The target is a helicase-associated domain-containing protein from Flavobacteriaceae.

Target sequence: MIHPQIKKSFLWSHFDFTNPQHRYVLSLAMQFGWSKIHPITGKQVADLGALDKWLKGKSKIGQSPVLKPLMEMTPTETSRIIVALENMVAKKHEA

Starting nanobody, numbered sequentially along the chain: EVQLLESGGGEVQPGGSLRLSCAASGFTSDINIMHWYRQAPGKQREWVSTIFMSGVTAYASSVKGRFTISRDNAKNTLYLQMSSLRAEDTAVYYCAKFSFSSNTLYLYDYWGQGTLVTVKP

Every structure and outcome here reflects how a prediction model sees the interface, and none comes from a lab measurement.

The first variant makes the replacement A58F in the binder's CDR2, and it scores far below the starting design. A58 rests against the target's helical residues A90 and E94, whereas with phenylalanine the model cannot place the binder with confidence. A likely reason is that the ring needs more room than this spot allows. The starting design remains the incumbent, the best so far and the base for the next variant.

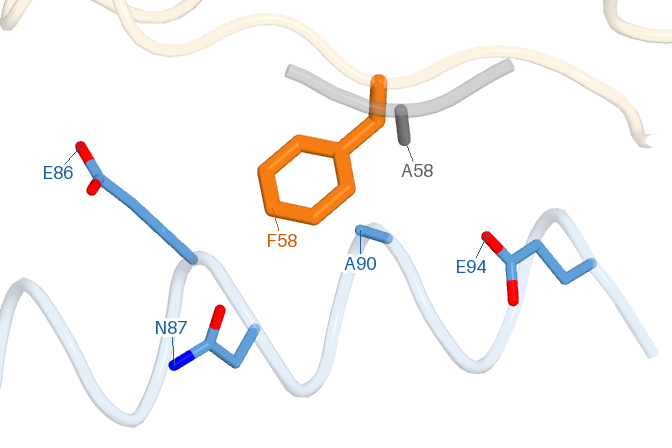
A58F is shown beside target residues E86, N87, A90 and E94, with the old side chain in gray, the new one in orange and the target's residues in blue. Dashes in these pictures mark polar contacts in a single prediction; the discussion ignores those that don't recur across predictions.

With T50N, also in CDR2, the modelled interface deteriorates. Threonine and asparagine both only graze the target's H93. Elsewhere, binder I33 gains contact with target Q31 and binder H35 with target H93, but the backbone of binder S54 loses its hydrogen bond to target E86. That loss may outweigh the added packing, and T50 stays.

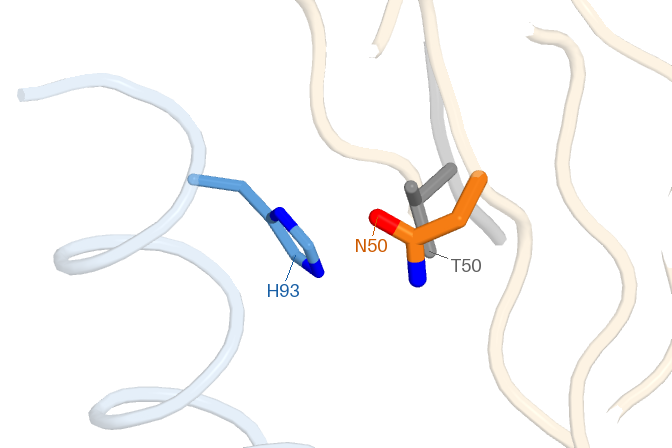
T50N is shown next to the target's H93.

F52I, in CDR2, is strongly disfavored by the calculation. The phenylalanine lies against target L28, E86, V89 and A90, a largely nonpolar helical patch, while the isoleucine variant has no reliable docked position. Isoleucine is hydrophobic too, so the ring's reach and flat shape probably matter. The incumbent keeps F52.

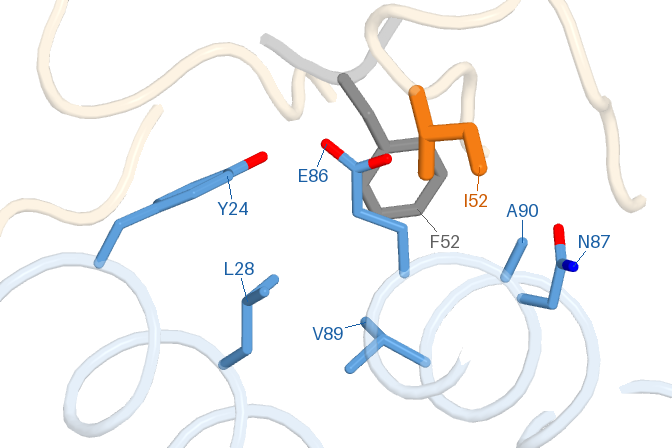
F52I appears among target residues Y24, L28, E86, N87, V89 and A90.

In CDR3, L107S is predicted to be harmless, scoring about level with the incumbent. Serine keeps leucine's contact with target M30 and hydrogen-bonds to the backbone of target Q44 through both its own backbone and its hydroxyl. Binder I33 also picks up target Q31, while binder F100 loses target R23. The new polar bonds may offset the smaller hydrophobic surface, but the replacement is not carried forward.

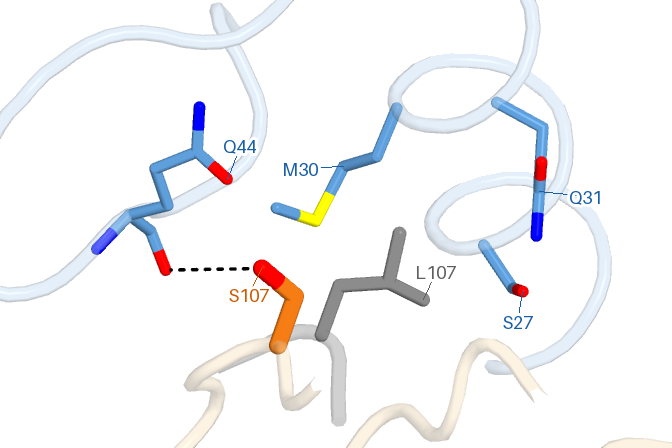
L107S is drawn with target residues S27, M30, Q31 and Q44.

Back in CDR2, A58H is expected to reduce affinity sharply. Alanine's fit against target A90 and E94 gives way to a complex the model cannot settle on. Histidine is much more polar than phenylalanine yet fares similarly, which points to bulk as their shared problem. A58 is retained.

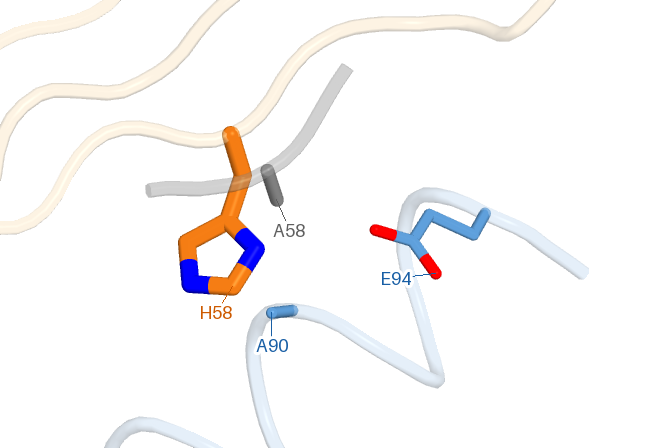
A58H is seen alongside the target's A90 and E94.

The CDR2 replacement M53Q scores above the incumbent. Methionine and glutamine each lean on target Y24 and hydrogen-bond to it through the backbone, so these contacts do not explain the gain. Glutamine offers similar length with a polar tip, which might suit a partly exposed position. The Q53 variant becomes the incumbent.

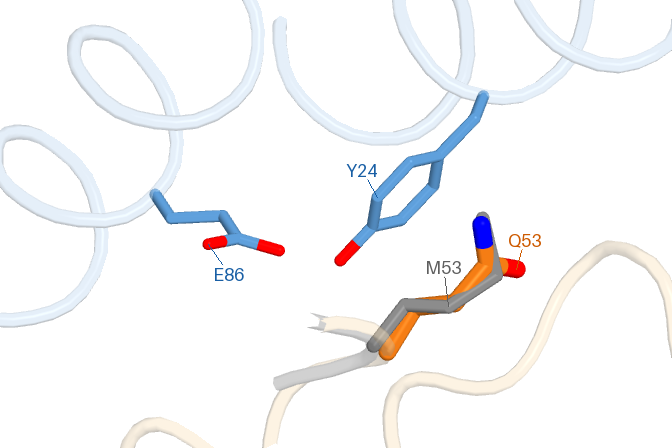
M53Q is shown with target residues Y24 and E86.

L107V, in CDR3, is predicted to be harmful. In the current incumbent, leucine reaches both S27 and M30 of the target. Valine reaches only M30, and binder H35 loses its hydrogen bond to target Q31. Since serine was tolerated in the earlier background, size alone is an unlikely explanation; valine may give up reach without supplying serine's compensating hydrogen bonds. L107 stays.

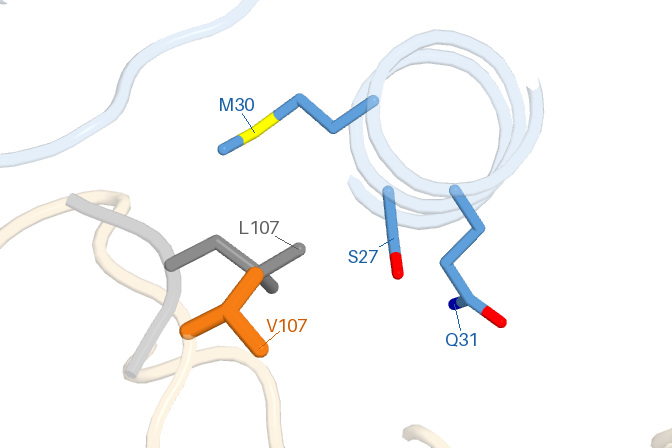
L107V appears beside target residues S27, M30 and Q31.

When A58G removes the side chain from this CDR2 position, the modelled interface deteriorates badly. Glycine hardly meets target A90 and E94, where alanine fits closely. The hydrogen bond from binder H35 to target Q31 also disappears, although binder S102 gains contact with target R23. Being small is evidently not enough: alanine's methyl group probably fills a space, and glycine may also loosen the backbone. The incumbent is unchanged.

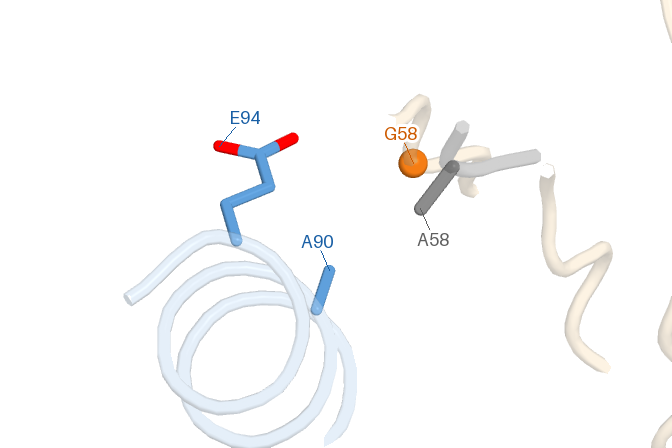
A58G is drawn opposite the target's A90 and E94.

The calculation disfavors H35L, in CDR1. Histidine hydrogen-bonds to target Q31, while leucine cannot make that bond and finds no consistent partner on the target. New contacts from binder V56 to target E86 and from binder S102 to target R23 apparently do not compensate. H35 is kept.

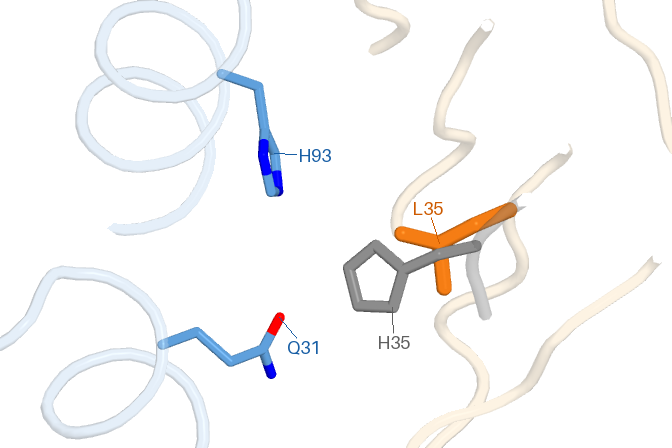
H35L is shown with target residues Q31 and H93.

A58N, in CDR2, scores far below the incumbent. Asparagine preserves the packing against target A90 and E94, and even adds hydrogen bonds to E94 and the backbone of A90. The contacts alone therefore do not account for the result. Fitting a larger polar group into a tight space may cost more than those bonds return, and alanine stays.

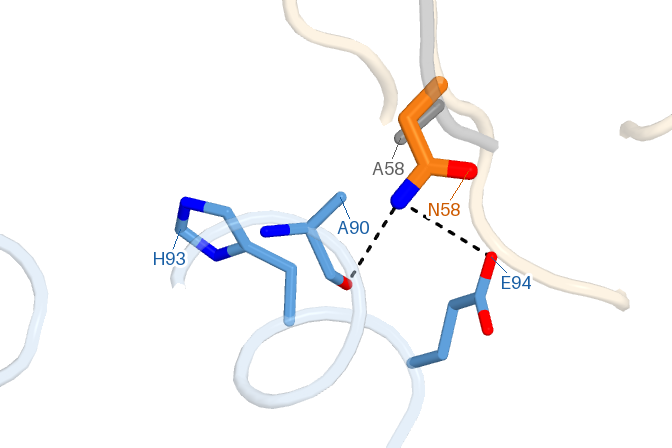
A58N appears with the target's A90, H93 and E94.

V56I, another CDR2 replacement, is expected to enhance affinity. Valine just brushes target E86, and the longer isoleucine extends that light contact to target V83 and N87. The backbone of binder Q53 also gains a hydrogen bond to E86. The benefit may come from a better-seated loop as much as from the extra carbon itself. I56 joins Q53 in the incumbent.

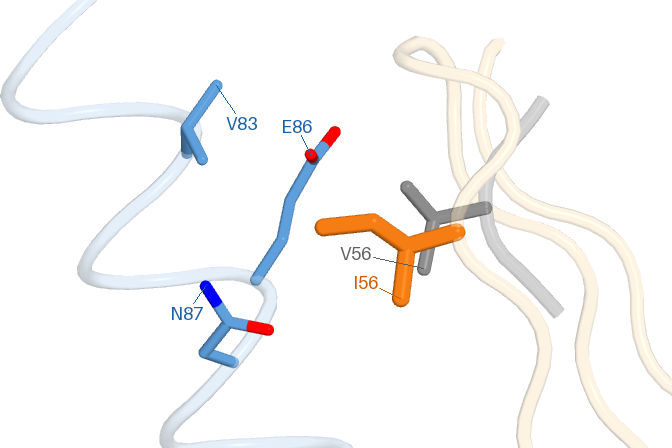
V56I is seen beside target residues V83, E86 and N87.

The next variant pairs I33F in CDR1 with Y106T in CDR3, and the modelled interface improves. Where I33 touches only target Y24, phenylalanine spreads across Y24, L28 and Q31. Threonine at 106 holds on to target V45 but gives up tyrosine's packing against target T41 and K43, along with its hydrogen bond to T41.

The surroundings shift as well. Binder F100 and S102 gain contacts with target F15 and F17, respectively, and binder L105 forms a backbone-to-backbone hydrogen bond with target A46. In the binder's CDR1, D30 loses its salt bridge to target R23, N32 its contact with target Y24, and H35 its bond to target Q31. CDR3 may be settling closer to the target, but neither replacement can be credited alone. Both are carried forward.

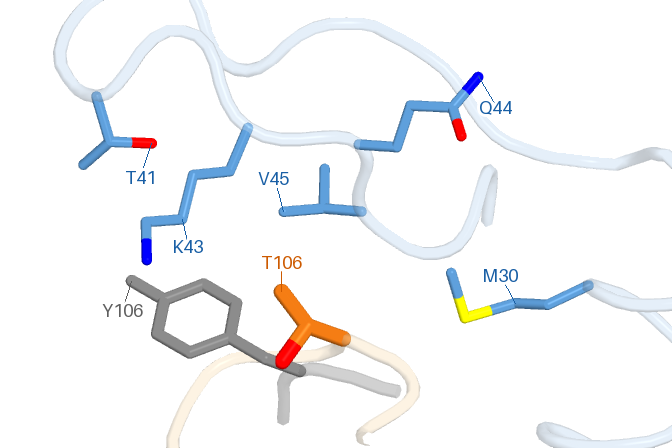
Y106T is drawn with target residues M30, T41, K43, Q44 and V45.

F33L, in CDR1, scores about the same as the new incumbent. Leucine keeps the contact with target Y24 and lets go of L28 and Q31, while binder H35 recovers its hydrogen bond to Q31. The two ways of engaging the target may be roughly equivalent, which suggests that a ring is not essential here. With no clear gain, F33 remains.

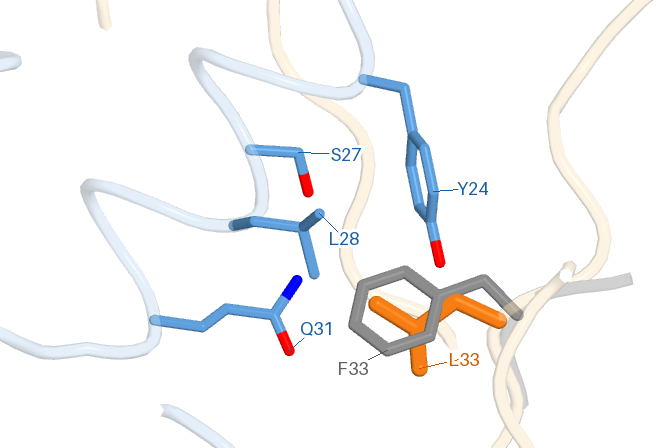
F33L is shown among target residues Y24, S27, L28 and Q31.

At the same position, F33Y is predicted to be neutral. Tyrosine covers target Y24, L28 and Q31 as phenylalanine does and adds a hydrogen bond to Q31, which binder L107 now touches too. The new bond may only repay the cost of taking the hydroxyl out of water. The incumbent again keeps F33.

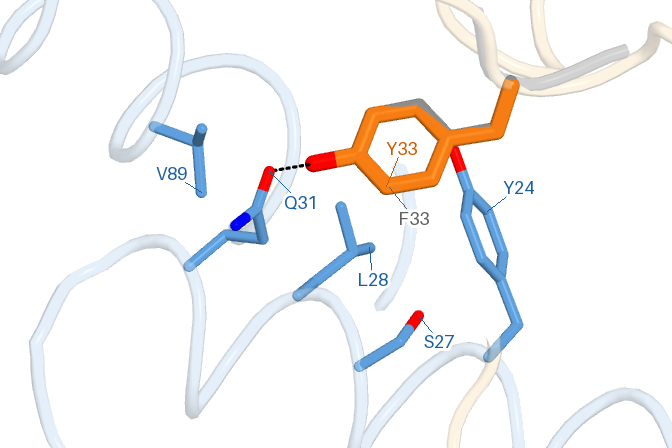
F33Y appears with target residues Y24, S27, L28, Q31 and V89.

Combining S54Y in CDR2 with F100E in CDR3 is expected to reduce affinity. Tyrosine at 54 loses serine's side-chain hydrogen bond to target E86 but retains the backbone one. It also bonds to target Q21 and S79 and lies against Y24, S79, I82 and E86. At 100, phenylalanine spans target F15, R23, L26, S27 and M30, of which glutamate keeps only R23.

Binder L107 also loses target S27, while binder H35 regains its bond to target Q31 and binder I56 packs against target E86 and N87. Putting a charge in place of a ring on a largely hydrophobic patch plausibly outweighs the gains, though neither replacement is tested alone. Neither is adopted.

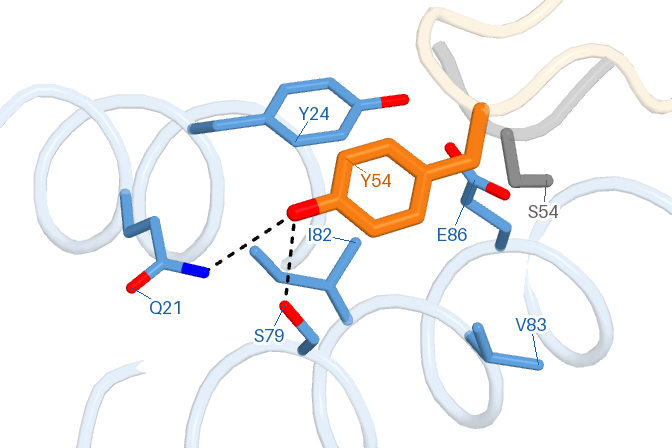
S54Y is seen with target residues Q21, Y24, S79, I82, V83 and E86.

F52L, in CDR2, is predicted to be very harmful. Of the ring's partners on the target, leucine retains E86 and loses the nonpolar L28, V89 and A90. As with isoleucine, a branched aliphatic side chain seems unable to cover this patch. F52 stays.

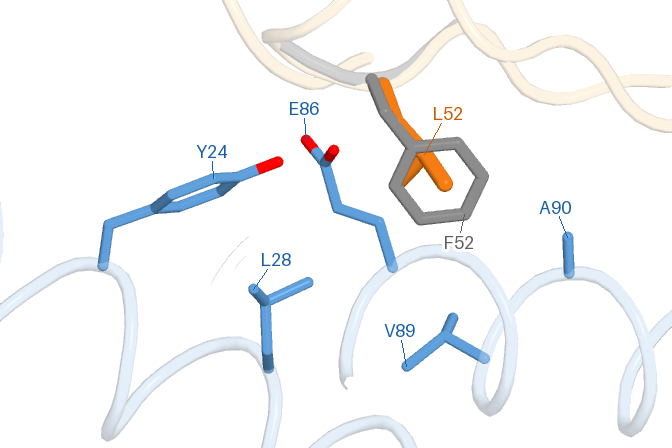
F52L is drawn beside target residues Y24, L28, E86, V89 and A90.

A variant carrying both F52I and S54E in CDR2 scores far below the incumbent. F52 ordinarily covers target L28, E86, V89 and A90, and S54 hydrogen-bonds to E86, but this variant yields no trustworthy arrangement of the complex. Glutamate at 54 could repel E86. However, F52I alone had the same effect in the starting design, so the part played by S54E is unknown. Both are set aside.

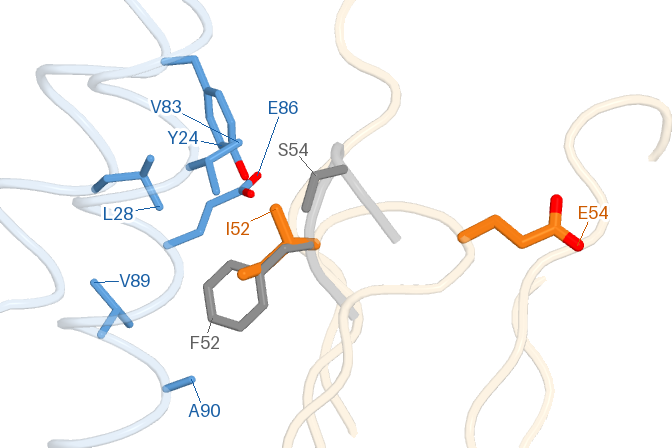
The variant with F52I and S54E is laid onto the incumbent's pose, beside target residues Y24, L28, V83, E86, V89 and A90.

The best design overall carries I33F, M53Q, V56I and Y106T. It scores far above the starting design, and its interface is predicted with confidence.

Final sequence: EVQLLESGGGEVQPGGSLRLSCAASGFTSDINFMHWYRQAPGKQREWVSTIFQSGITAYASSVKGRFTISRDNAKNTLYLQMSSLRAEDTAVYYCAKFSFSSNTLTLYDYWGQGTLVTVKP

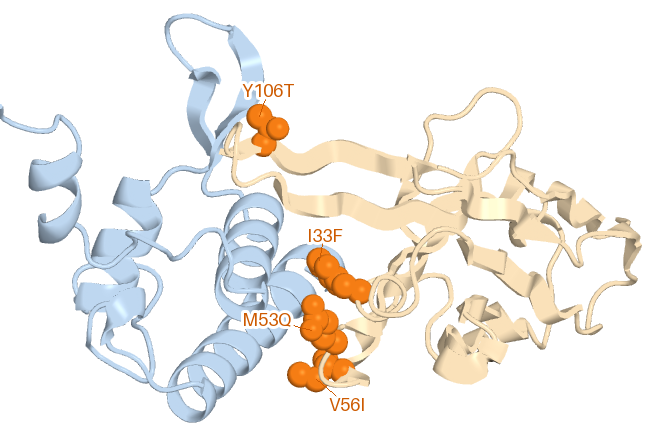
The whole final complex is shown with the target in pale blue, the binder in pale orange and the side chains that differ from the start as orange spheres.

Against this target, the predictions favor above all a close fit between CDR2 and the target's helices. That means phenylalanine at binder position 52, covering target L28, E86, V89 and A90, and alanine at 58, against target A90 and E94. Glutamine is preferred to methionine at 53 and isoleucine to valine at 56, with binder Q53 and S54 hydrogen-bonding to target E86. Binder W47, Y59 and K64 also engage target E94 in the final model, although no variant tests them.

In CDR3, the favored design lays F100 across the patch around target F15, L26 and M30, and pairs the backbone of L105 with that of target A46. Binder position 107 suits leucine, with a hydrogen-bonding serine tolerated in the starting background. Threonine at 106 is favored together with phenylalanine at 33, where leucine or tyrosine does about as well.

The calculations argue most strongly against isoleucine or leucine at binder position 52 and against either enlarging or removing the side chain at 58. They also disfavor T50N, H35L, L107V and the combination of S54Y with F100E. Extra hydrogen bonds do not reliably raise predicted affinity here, so the size and shape of a side chain deserve attention first.